The target is a DUF5655 domain-containing protein from Spirochaetia, and the sequence used here may be a single domain of it.

Target sequence: MDIQTFFASFPESYKIYLVVNEVIDALGPSVVQITTSQIRYTASHHFAYLWIPGRYQKGRVAPLVLSIPLPYVDATVEWKEVVEVSPKVFMHHKELWTSSDLDHRLVHILRSSYAQ

The site is a mostly helical surface that mixes hydrophobic and charged side chains. The binder is an antibody Fv.

Starting design: VH: QVQLQQSDAELVKPGASVKISCKASGYSFTVFLMHWAKQKPEQGLEWIGYINPYNGNTKYNEKFKGKATLTADKSSSTAYMQLNSLTSEDSAVYFCKRLFAKHWGQGTTLTVSS VL: DIQMTQSPASLSVSVGETVTITCRASENINNKLAWYQQKQGKSPQLLVYAASVSADGVPSRFSGSGSGTQYSLKINSLQSEDFGSYYCQHYYSTPYTFGGGTRLEIK

This is the structural model for those sequences.
């Protein structure tokens, strides 16, 4: 699946994705994989995921979610949800309503995941 | 919301150096790359390079290596471009820009005259 | 380096006409292309990015299209305020080269 197909019905989600992708590109090299449900970024490990809540839910939902795996629970960002997905792997979900939600605190966590 | 305010026009002599500033506001300065471009009246636009304000990492168009030096000051949210060994070929308008931002900096006119 | 061939270099048209400006990349740039408008004496402004995504506040008469190596900016029902220069730029790999520009003059 390509990026255009993934966002075909979600133009507002696509606009936020372009900004997120710019930020992730600035971290350093990564490989992008796209499935029907998510975009996954990989460097030394899978460090970030993007997905569209509106694909699964009706009503007013965030255009995009950034999900960041960490070996600990972060308390510095206000997360939608933090889920232990396997022993000592905590998936941190952040709603992105606009590209300005990608602030310095969130990007610091993203850099930490990238560097793991 | 994104605003890029550049330093004033410069009139300088050949062989001098100049440092152009670009002060950012309305967004998290260290999150995004800062790009620079050159425009001469009849030669269109040229991409000079970018800087990552978080770590200072740069990428230059090969044409501008040795001519331009990009730096950033996190504490003042200001990016800088220094141009060295100026000649008349360096007379141009220089812009800072953020990829995907609607508005560029207003431009800084550099005039190199003997 | 990826070369951007922009055409036409200049164009004289009347208000109300439709204009198409094209950019050809020397290799696939995977829709990583922006279009800018520069009015006389002003800095450039983003019209379109990612080949087809309109920037905020851009009139609907502006639209971008294309893929691979071939891209277009279309201006429907040209207005008098649309005169000036237009540039494409790719951002696929460094250096992020610009097209040579199109000067749009209103008859």
């Amino acid at each position: 699946m390509d990026i255009q197909t993934f966002f075909a019905s979600f133009p507002e989600s696509y606009k936020i994705y372009l900004v997120v992708n710019e930020v992730i590109d600035a971290l350093g090299p990564s490989v992008v994989q796209i499935t029907t449900s998510q975009i996954r970024y990989t460097a030394s490990h899978h460090f970030a995921y993007l997905w569209i809540p509106g694909r699964y839910q009706k009503g007013r939902v965030a255009p995009l979610v950034l999900s960041i795996p960490l070996p600990y629970v972060d308390a510095t960002v206000e997360w939608k949800e933090v889920v232990e997905v396997s022993p000592k792997v905590f998936m941190h979900h952040k709603e992105l309503w606009t590209s300005s939600d990608l602030d310095h605190r969130l990007v610091h966590i993203l850099r930490s995941s990238y560097a793991q | 919301q994104v605003q890029l305010q550049q330093s004033d026009a410069e009139l300088v002599k050949p062989g001098a150096s100049v440092k152009i500033s670009c002060k950012a506001s309305g967004y998290s300065f260290t999150v995004f790359l800062m790009h620079w471009a050159k425009q001469k009246p009849e030669q269109g636009l040229e991409w000079i390079g970018y800087i990552n304000p978080y770590n200072g990492n740069t990428k230059y168009n090969e044409k501008f290596k040795g001519k331009a030096t990009l730096t950033a000051d996190k504490s003042s949210s200001t990016a800088y471009m220094q141009l060295n060994s100026l000649t008349s070929e360096d007379s141009a308008v220089y812009f800072c820009k953020r990829l995907f931002a609607k508005h560029w900096g207003q431009g800084t006119t550099l005039t190199v005259s003997s | 380096d990826i070369q951007m061939t922009q055409s036409p270099a200049s164009l004289s048209v009347s208000v109300g006409e439709t204009v198409t400006i094209t950019c050809r990349a020397s290799e696939n740039i995977n829709n990583k292309l922006a279009w800018y408008q520069q009015k006389q004496g002003k800095s450039p402004q983003l019209l379109v990015y990612a080949a087809s995504v309109s920037a905020d506040g851009v009139p609907s008469r502006f639209s971008g299209s294309g893929s691979g190596t071939q891209y277009s900016l279309k201006i429907n029902s040209l207005q008098s305020e649309d005169f000036g220069s237009y540039y494409c730029q790719h951002y696929y790999s460094t250096p992020y080269t610009f097209g040579g520009g199109t000067r749009l003059e209103i008859k």

Numbering is sequential along each chain rather than by an antibody scheme, and binder residues are labelled VH or VL. Every structure and binding outcome here is a computer prediction, and none has been measured. Each variant is built on and compared with the baseline, the best design up to that point.

## Variant 1

Relative to the starting design, VH p.Phe100Leu is predicted to favor complex formation. In CDR-H3, the phenylalanine lies against target Leu18, whereas the leucine meets target Glu22. VL Lys32 also gains a salt bridge to target Asp25, while packing is lost between VH Leu99 and target Glu22 and between VL Ala50 and target Tyr14. The smaller side chain may let the surfaces settle into a better fit. This variant becomes the baseline.

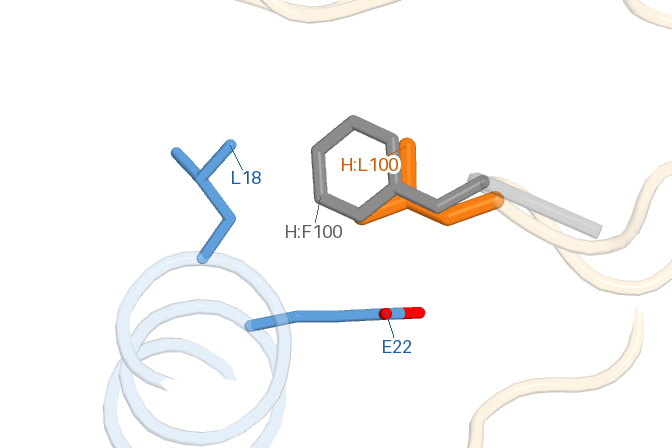
VH p.Phe100Leu near target Leu18 and Glu22, with the old side chain gray, the new one orange and target residues blue. Here and below, any dashes link polar atoms that lie close in one sampled model; some don't hold up in repeat predictions, and the text doesn't count them.

## Variant 2

With VH p.Phe32Glu/VH p.Asn52Ile/VL p.Val53Ile, predicted binding drops sharply. In the baseline, VH Phe32 covers target Val19, Glu22 and Val23, VH Asn52 grazes target Ala26 and Arg111, and VL Val53 rests on target Tyr14 and Lys15. The variant cannot be placed reliably. A carboxylate facing valines and a glutamate is a plausible cause, but the swaps are not separated.

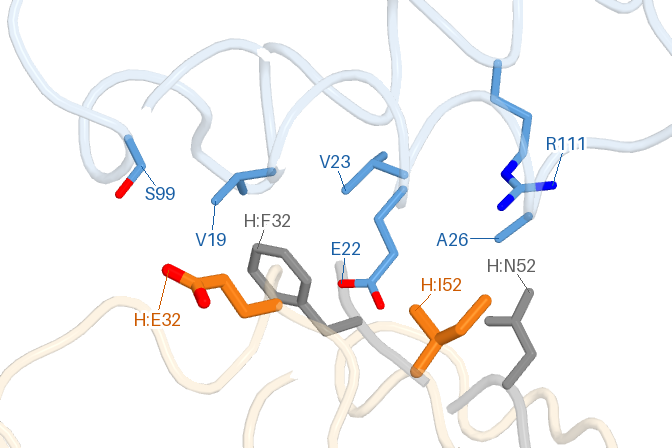
VH p.Phe32Glu/VH p.Asn52Ile near target Val19, Glu22, Val23, Ala26 and Arg111.

## Variant 3

Introduced into CDR-H1, VH p.Leu33Phe severely compromises the computed affinity. The leucine sits against target Ala26, and with phenylalanine no dependable complex emerges. Packing against an alanine brings the binder close to the helix backbone, perhaps leaving no room for a rigid ring.

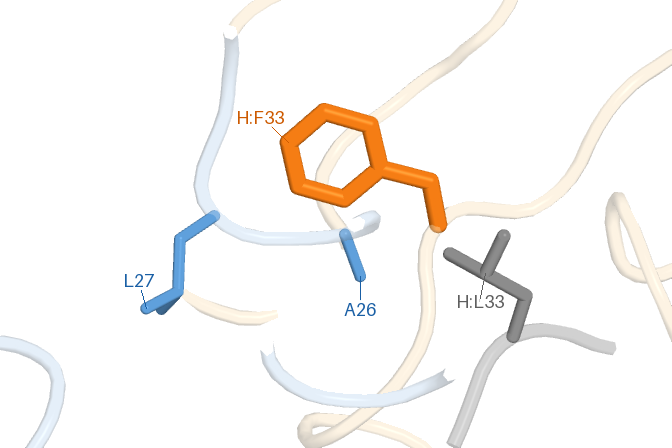
VH p.Leu33Phe beside target Ala26 and Leu27.

## Variant 4

Due to VL p.Tyr49Trp, the modelled interaction is badly undermined. This framework tyrosine leans on target Leu18, while the variant's docking is uncertain. Tryptophan is also aromatic, so size or shape probably matters here too.

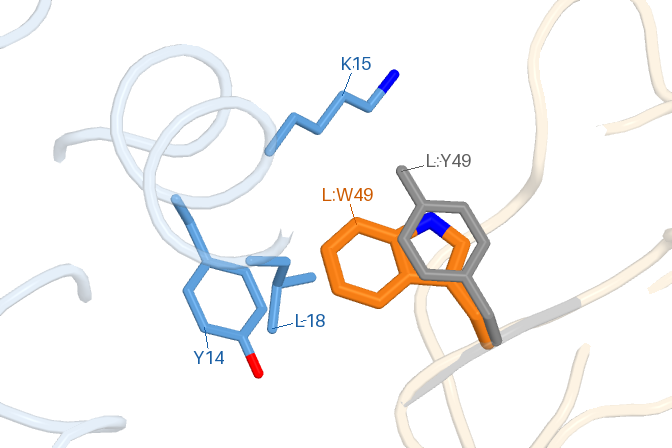
VL p.Tyr49Trp laid onto the earlier design's pose, with target Tyr14, Lys15 and Leu18.

## Variant 5

The VH p.Val31His variant shows greatly reduced predicted binding. The CDR-H1 valine nestles among target Val23, His104 and Val107, linking two stretches of the site. The histidine variant has no trustworthy placement, possibly because a polar ring fits poorly in this largely hydrophobic spot.

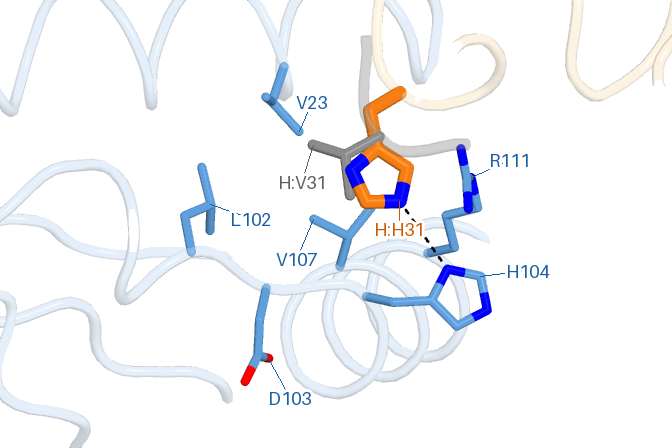
VH p.Val31His among target Val23, His104, Val107 and their neighbors.

## Variant 6

The expected affinity of VH p.Val31Tyr/VH p.Tyr54Leu/VH p.Leu99His sinks far below the baseline's. Beforehand, VH Val31 contacts target Val23, His104 and Val107, VH Tyr54 lies along target Arg111, and VH Leu99 brushes target Glu22. Afterward, the arrangement is too uncertain to read. A ring at VH position 31 may again fit badly, though either other swap could contribute.

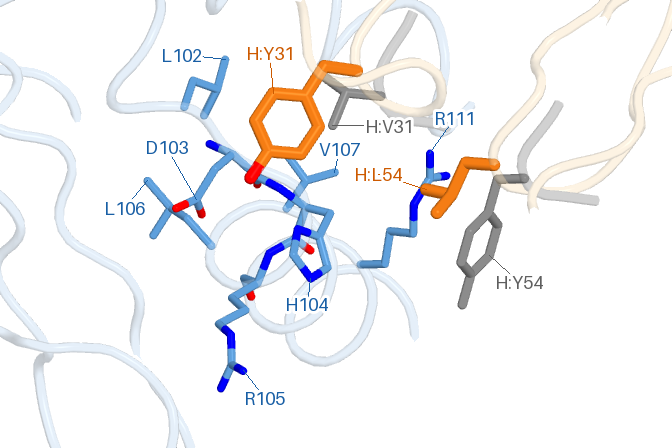
VH p.Val31Tyr/VH p.Tyr54Leu overlaid on the earlier design's pose, near target His104, Val107 and Arg111.

## Variant 7

Relative to the baseline, VH p.Leu33Ile/VL p.Val53Gln is predicted to strongly disfavor complex formation. VH Ile33 still meets target Ala26, and in CDR-L2, VL Gln53 keeps target Tyr14 but loses target Lys15. A polar amide may cover these side chains less well than valine, or isoleucine's branching may fit awkwardly. The modest contact change does not explain so large a loss.

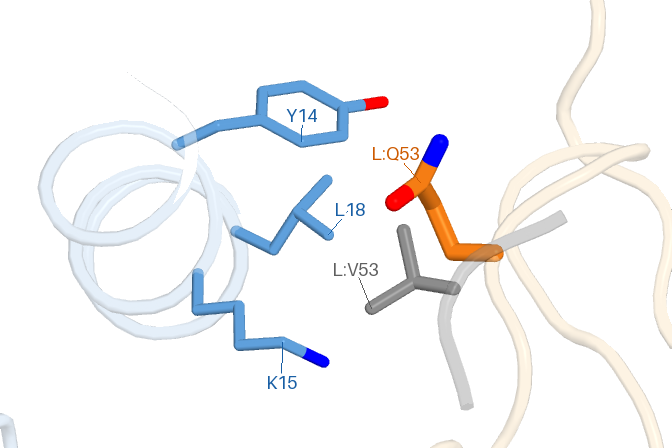
VL p.Val53Gln beside target Tyr14, Lys15 and Leu18.

## Variant 8

With VH p.Val31Ile, computed binding stays about where it was. The isoleucine keeps target His104 and Val107 and exchanges target Val23 for Asp103. The position seems to tolerate a slightly larger aliphatic side chain. The baseline is unchanged.

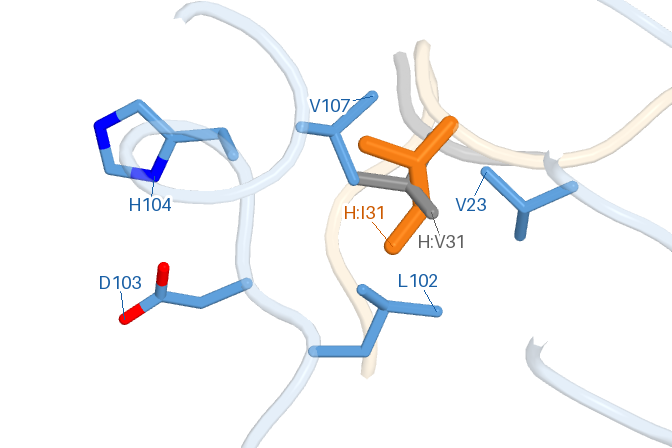
VH p.Val31Ile with target Val23, Asp103, His104 and Val107.

## Variant 9

Introduced together, VH p.Tyr54Leu/VL p.Ser54Asp give a heavily compromised predicted affinity. In the baseline, the CDR-H2 tyrosine presses against target Arg111 and the CDR-L2 serine only skims target Lys15. The variant yields no credible binding mode. Aromatic rings suit arginine's flat, charged end, so losing the ring may matter, although the aspartate could share the blame.

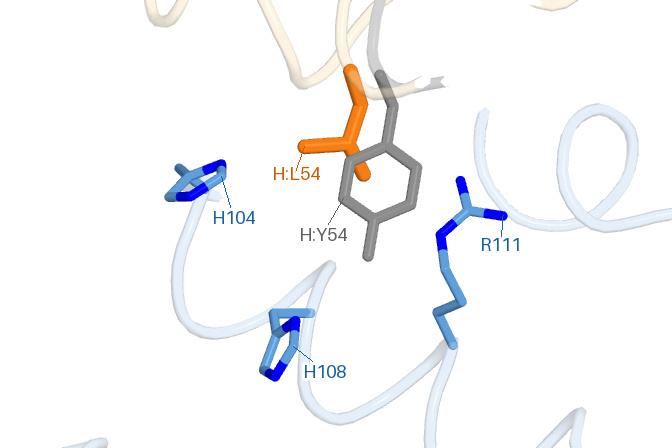
VH p.Tyr54Leu near target His104, His108 and Arg111.

## Variant 10

Due to VH p.Asn52Tyr/VL p.Tyr96Phe, the modelled interaction is reinforced. In CDR-H2, VH Asn52 hardly reaches target Ala26 and Arg111, whereas VH Tyr52 rests on the alanine and hydrogen-bonds to the arginine. VL position 96, in CDR-L3, has no consistent target contact before or after. The reach and hydroxyl of VH Tyr52 offer the likelier explanation, but an indirect VL effect cannot be excluded. Both swaps enter the baseline.

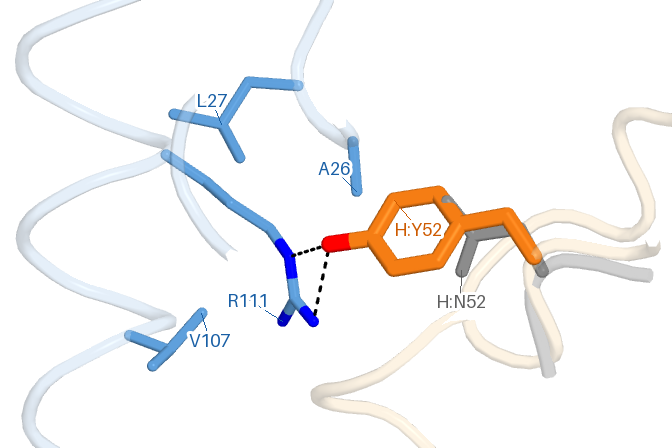
VH p.Asn52Tyr with target Ala26, Leu27, Val107 and Arg111.

## Variant 11

The VH p.Ser28Asp variant shows essentially unchanged predicted binding. The CDR-H1 serine lightly touches target Asp103 and His104, while the aspartate lies against that histidine and hydrogen-bonds to its backbone. The cost of stripping water from a carboxylate may offset the new bond. The baseline stands.

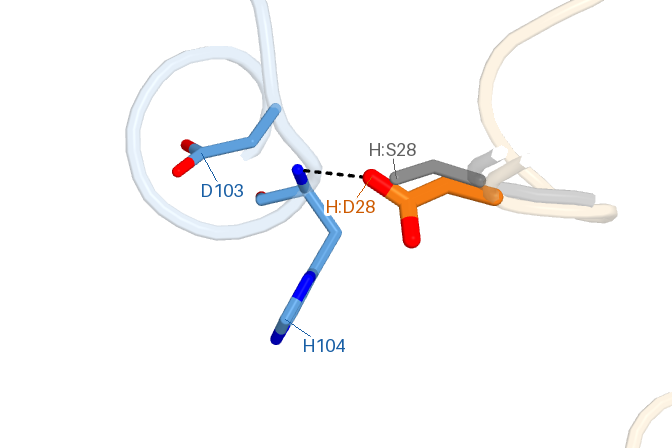
VH p.Ser28Asp beside target Asp103 and His104.

## Variant 12

The expected affinity of VH p.Thr30Arg/VH p.Tyr52Trp/VH p.Tyr54Gln falls far below the baseline's. All three original residues engage target Arg111: VH Thr30 through a backbone hydrogen bond, VH Tyr52 through another hydrogen bond, and VH Tyr54 through packing. The variant has no well-defined position on the target. Disturbing this cluster while adding positive charge nearby probably hurts, though no single swap can be blamed.

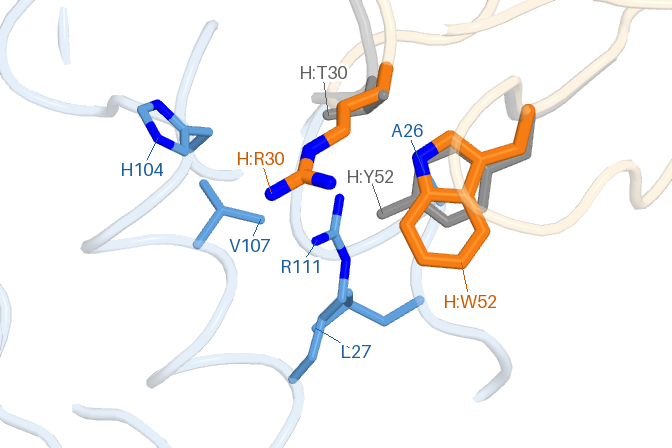
VH p.Thr30Arg/VH p.Tyr52Trp laid onto the earlier design's pose, near target Ala26, His104 and Arg111.

## Variant 13

Against the baseline, VH p.Phe32Leu/VH p.Leu99Met is computed to disfavor complex formation by a wide margin. VH Phe32 spans target Val19, Glu22 and Val23, while VH Leu99 only just reaches that glutamate. No reliable contacts can be assigned to the variant. Leucine may be too small to replace the ring, but the methionine's effect is not separated.

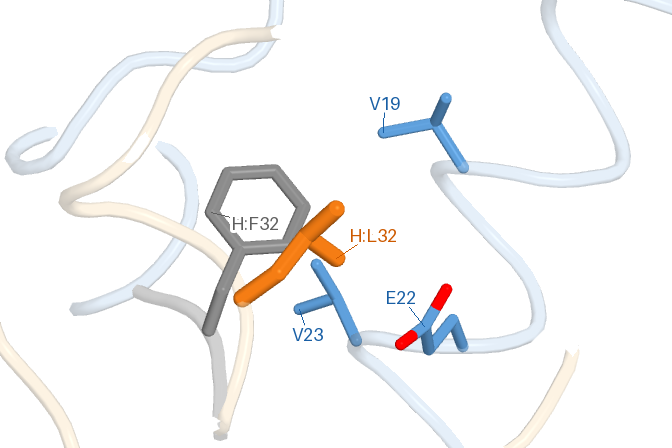
VH p.Phe32Leu facing target Val19, Glu22 and Val23.

## Variant 14

With VH p.Leu33Asn/VL p.Asn31Ile, predicted binding goes down steeply. VH Asn33 merely grazes target Ala26 and Arg111, where leucine packed against the alanine, and VL Ile31 in CDR-L1 loses a faint contact with target Gln4.

The binder also shifts. New packing pairs VH Tyr52, Tyr54 and Arg98 with target Arg111, His104 and Glu22, respectively. However, VH Thr30 loses its backbone hydrogen bond to target Arg111, and VH Val31 leaves target Val23 and Val107. VH Leu33 may therefore help seat CDR-H1, and the new contacts apparently do not compensate.

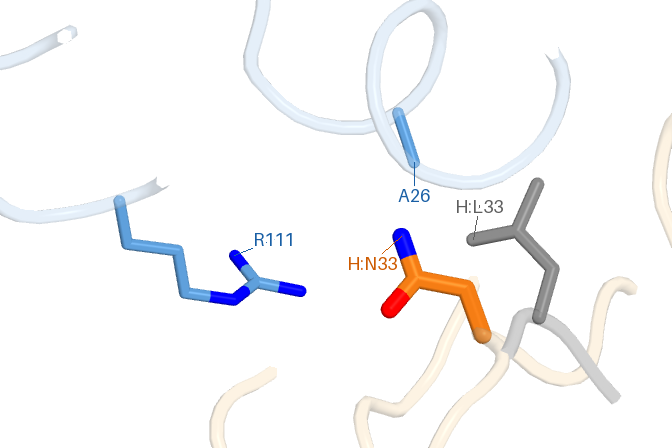
VH p.Leu33Asn near target Ala26 and Arg111.

## Variant 15

Introduced into the framework, VL p.Tyr49Arg leaves the computed affinity severely compromised. The tyrosine covers target Leu18, and the arginine variant finds no convincing orientation. A charged side chain probably suits that leucine poorly, especially near target Lys15. Together with the tryptophan result, this suggests a specific fit for tyrosine.

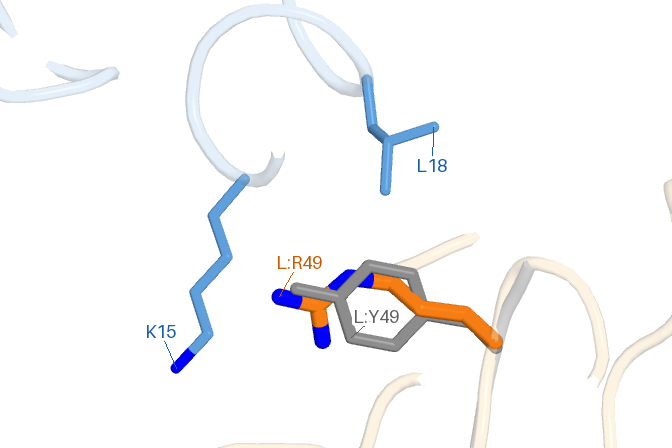
VL p.Tyr49Arg overlaid on the earlier design's pose, with target Lys15 and Leu18.

## Variant 16

Due to VH p.Tyr54Arg, the predicted interaction is deeply undermined. The tyrosine ring lies against target Arg111, and with arginine the geometry of the complex is unresolved. The swap likely trades favorable ring packing for charge repulsion, consistent with the losses in variants carrying leucine or glutamine here.

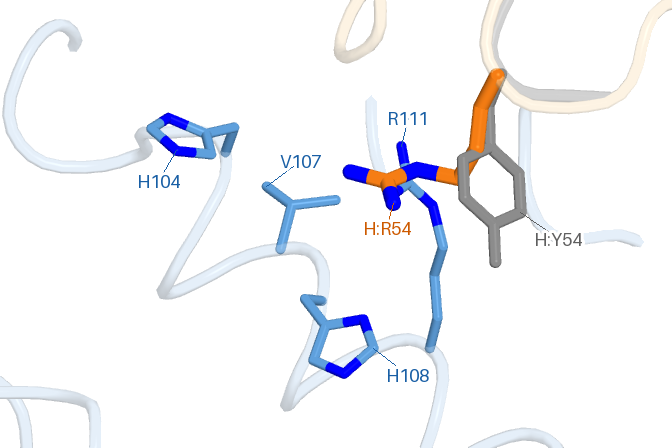
VH p.Tyr54Arg laid onto the earlier design's pose, near target His104, Val107, His108 and Arg111.

## Variant 17

The expected affinity of VH p.Ser28Asp/VH p.Val31Ile/VH p.Leu100Met rises above the baseline's. VH Met100 reaches target Leu18 where leucine met target Glu22, and VH Leu99 regains its packing against that glutamate. VH Ile31 keeps only target Val107 of the valine's partners, and VH Asp28 just brushes target His104, losing the serine's light touch on target Asp103.

The first two swaps are each about neutral alone, the isoleucine on an earlier baseline. That points toward the long, flexible methionine or a combined effect, but methionine is never tested alone. All three swaps are kept.

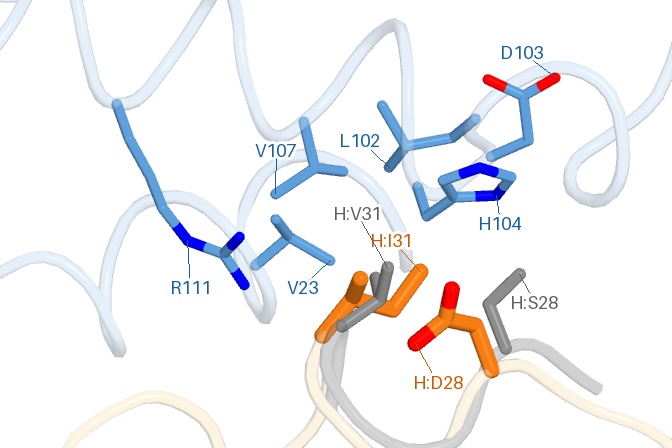
VH p.Ser28Asp/VH p.Val31Ile with target Val23, Asp103, His104 and Val107.

## What the predictions favor

Variant 17 is the best design overall, with far better predicted binding than the start and a confidently modelled interface. It carries VH p.Ser28Asp/VH p.Val31Ile/VH p.Asn52Tyr/VH p.Phe100Met/VL p.Tyr96Phe.

Final design: VH: QVQLQQSDAELVKPGASVKISCKASGYDFTIFLMHWAKQKPEQGLEWIGYIYPYNGNTKYNEKFKGKATLTADKSSSTAYMQLNSLTSEDSAVYFCKRLMAKHWGQGTTLTVSS VL: DIQMTQSPASLSVSVGETVTITCRASENINNKLAWYQQKQGKSPQLLVYAASVSADGVPSRFSGSGSGTQYSLKINSLQSEDFGSYYCQHYYSTPFTFGGGTRLEIK

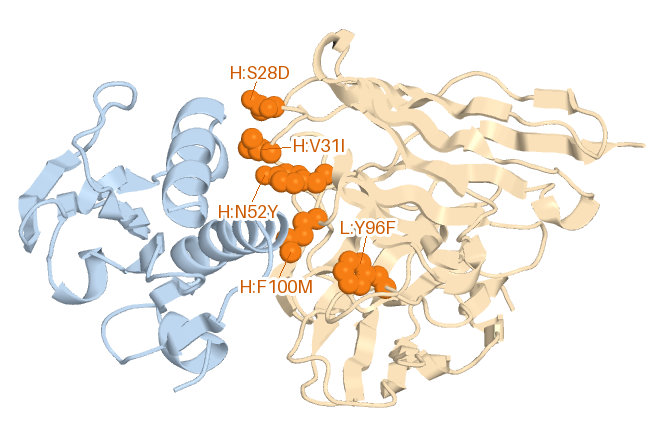
The whole final complex, with the target pale blue, the binder pale orange and side chains that differ from the start as orange spheres.

The predictions favor closely fitted hydrophobic side chains in CDR-H1: valine or isoleucine at VH position 31 against target Val107, VH Phe32 across target Val19, Glu22 and Val23, and VH Leu33 on target Ala26. Around target Arg111, they favor the backbone hydrogen bond of VH Thr30, a hydrogen bond from VH Tyr52 and the ring of VH Tyr54. At VH position 100, a flexible nonpolar chain is preferred to phenylalanine. VL Tyr49, Ala50 and Val53 cover the patch formed by target Tyr14, Lys15 and Leu18.

They argue against rings at VH positions 31 and 33, arginine at VH position 54, and tryptophan or arginine at VL position 49. Replacing VH Phe32 or VL Val53 also looks risky, although that evidence comes only from combined swaps. In these models, keeping the size and shape of the central side chains appears to matter more than adding a polar contact at the rim.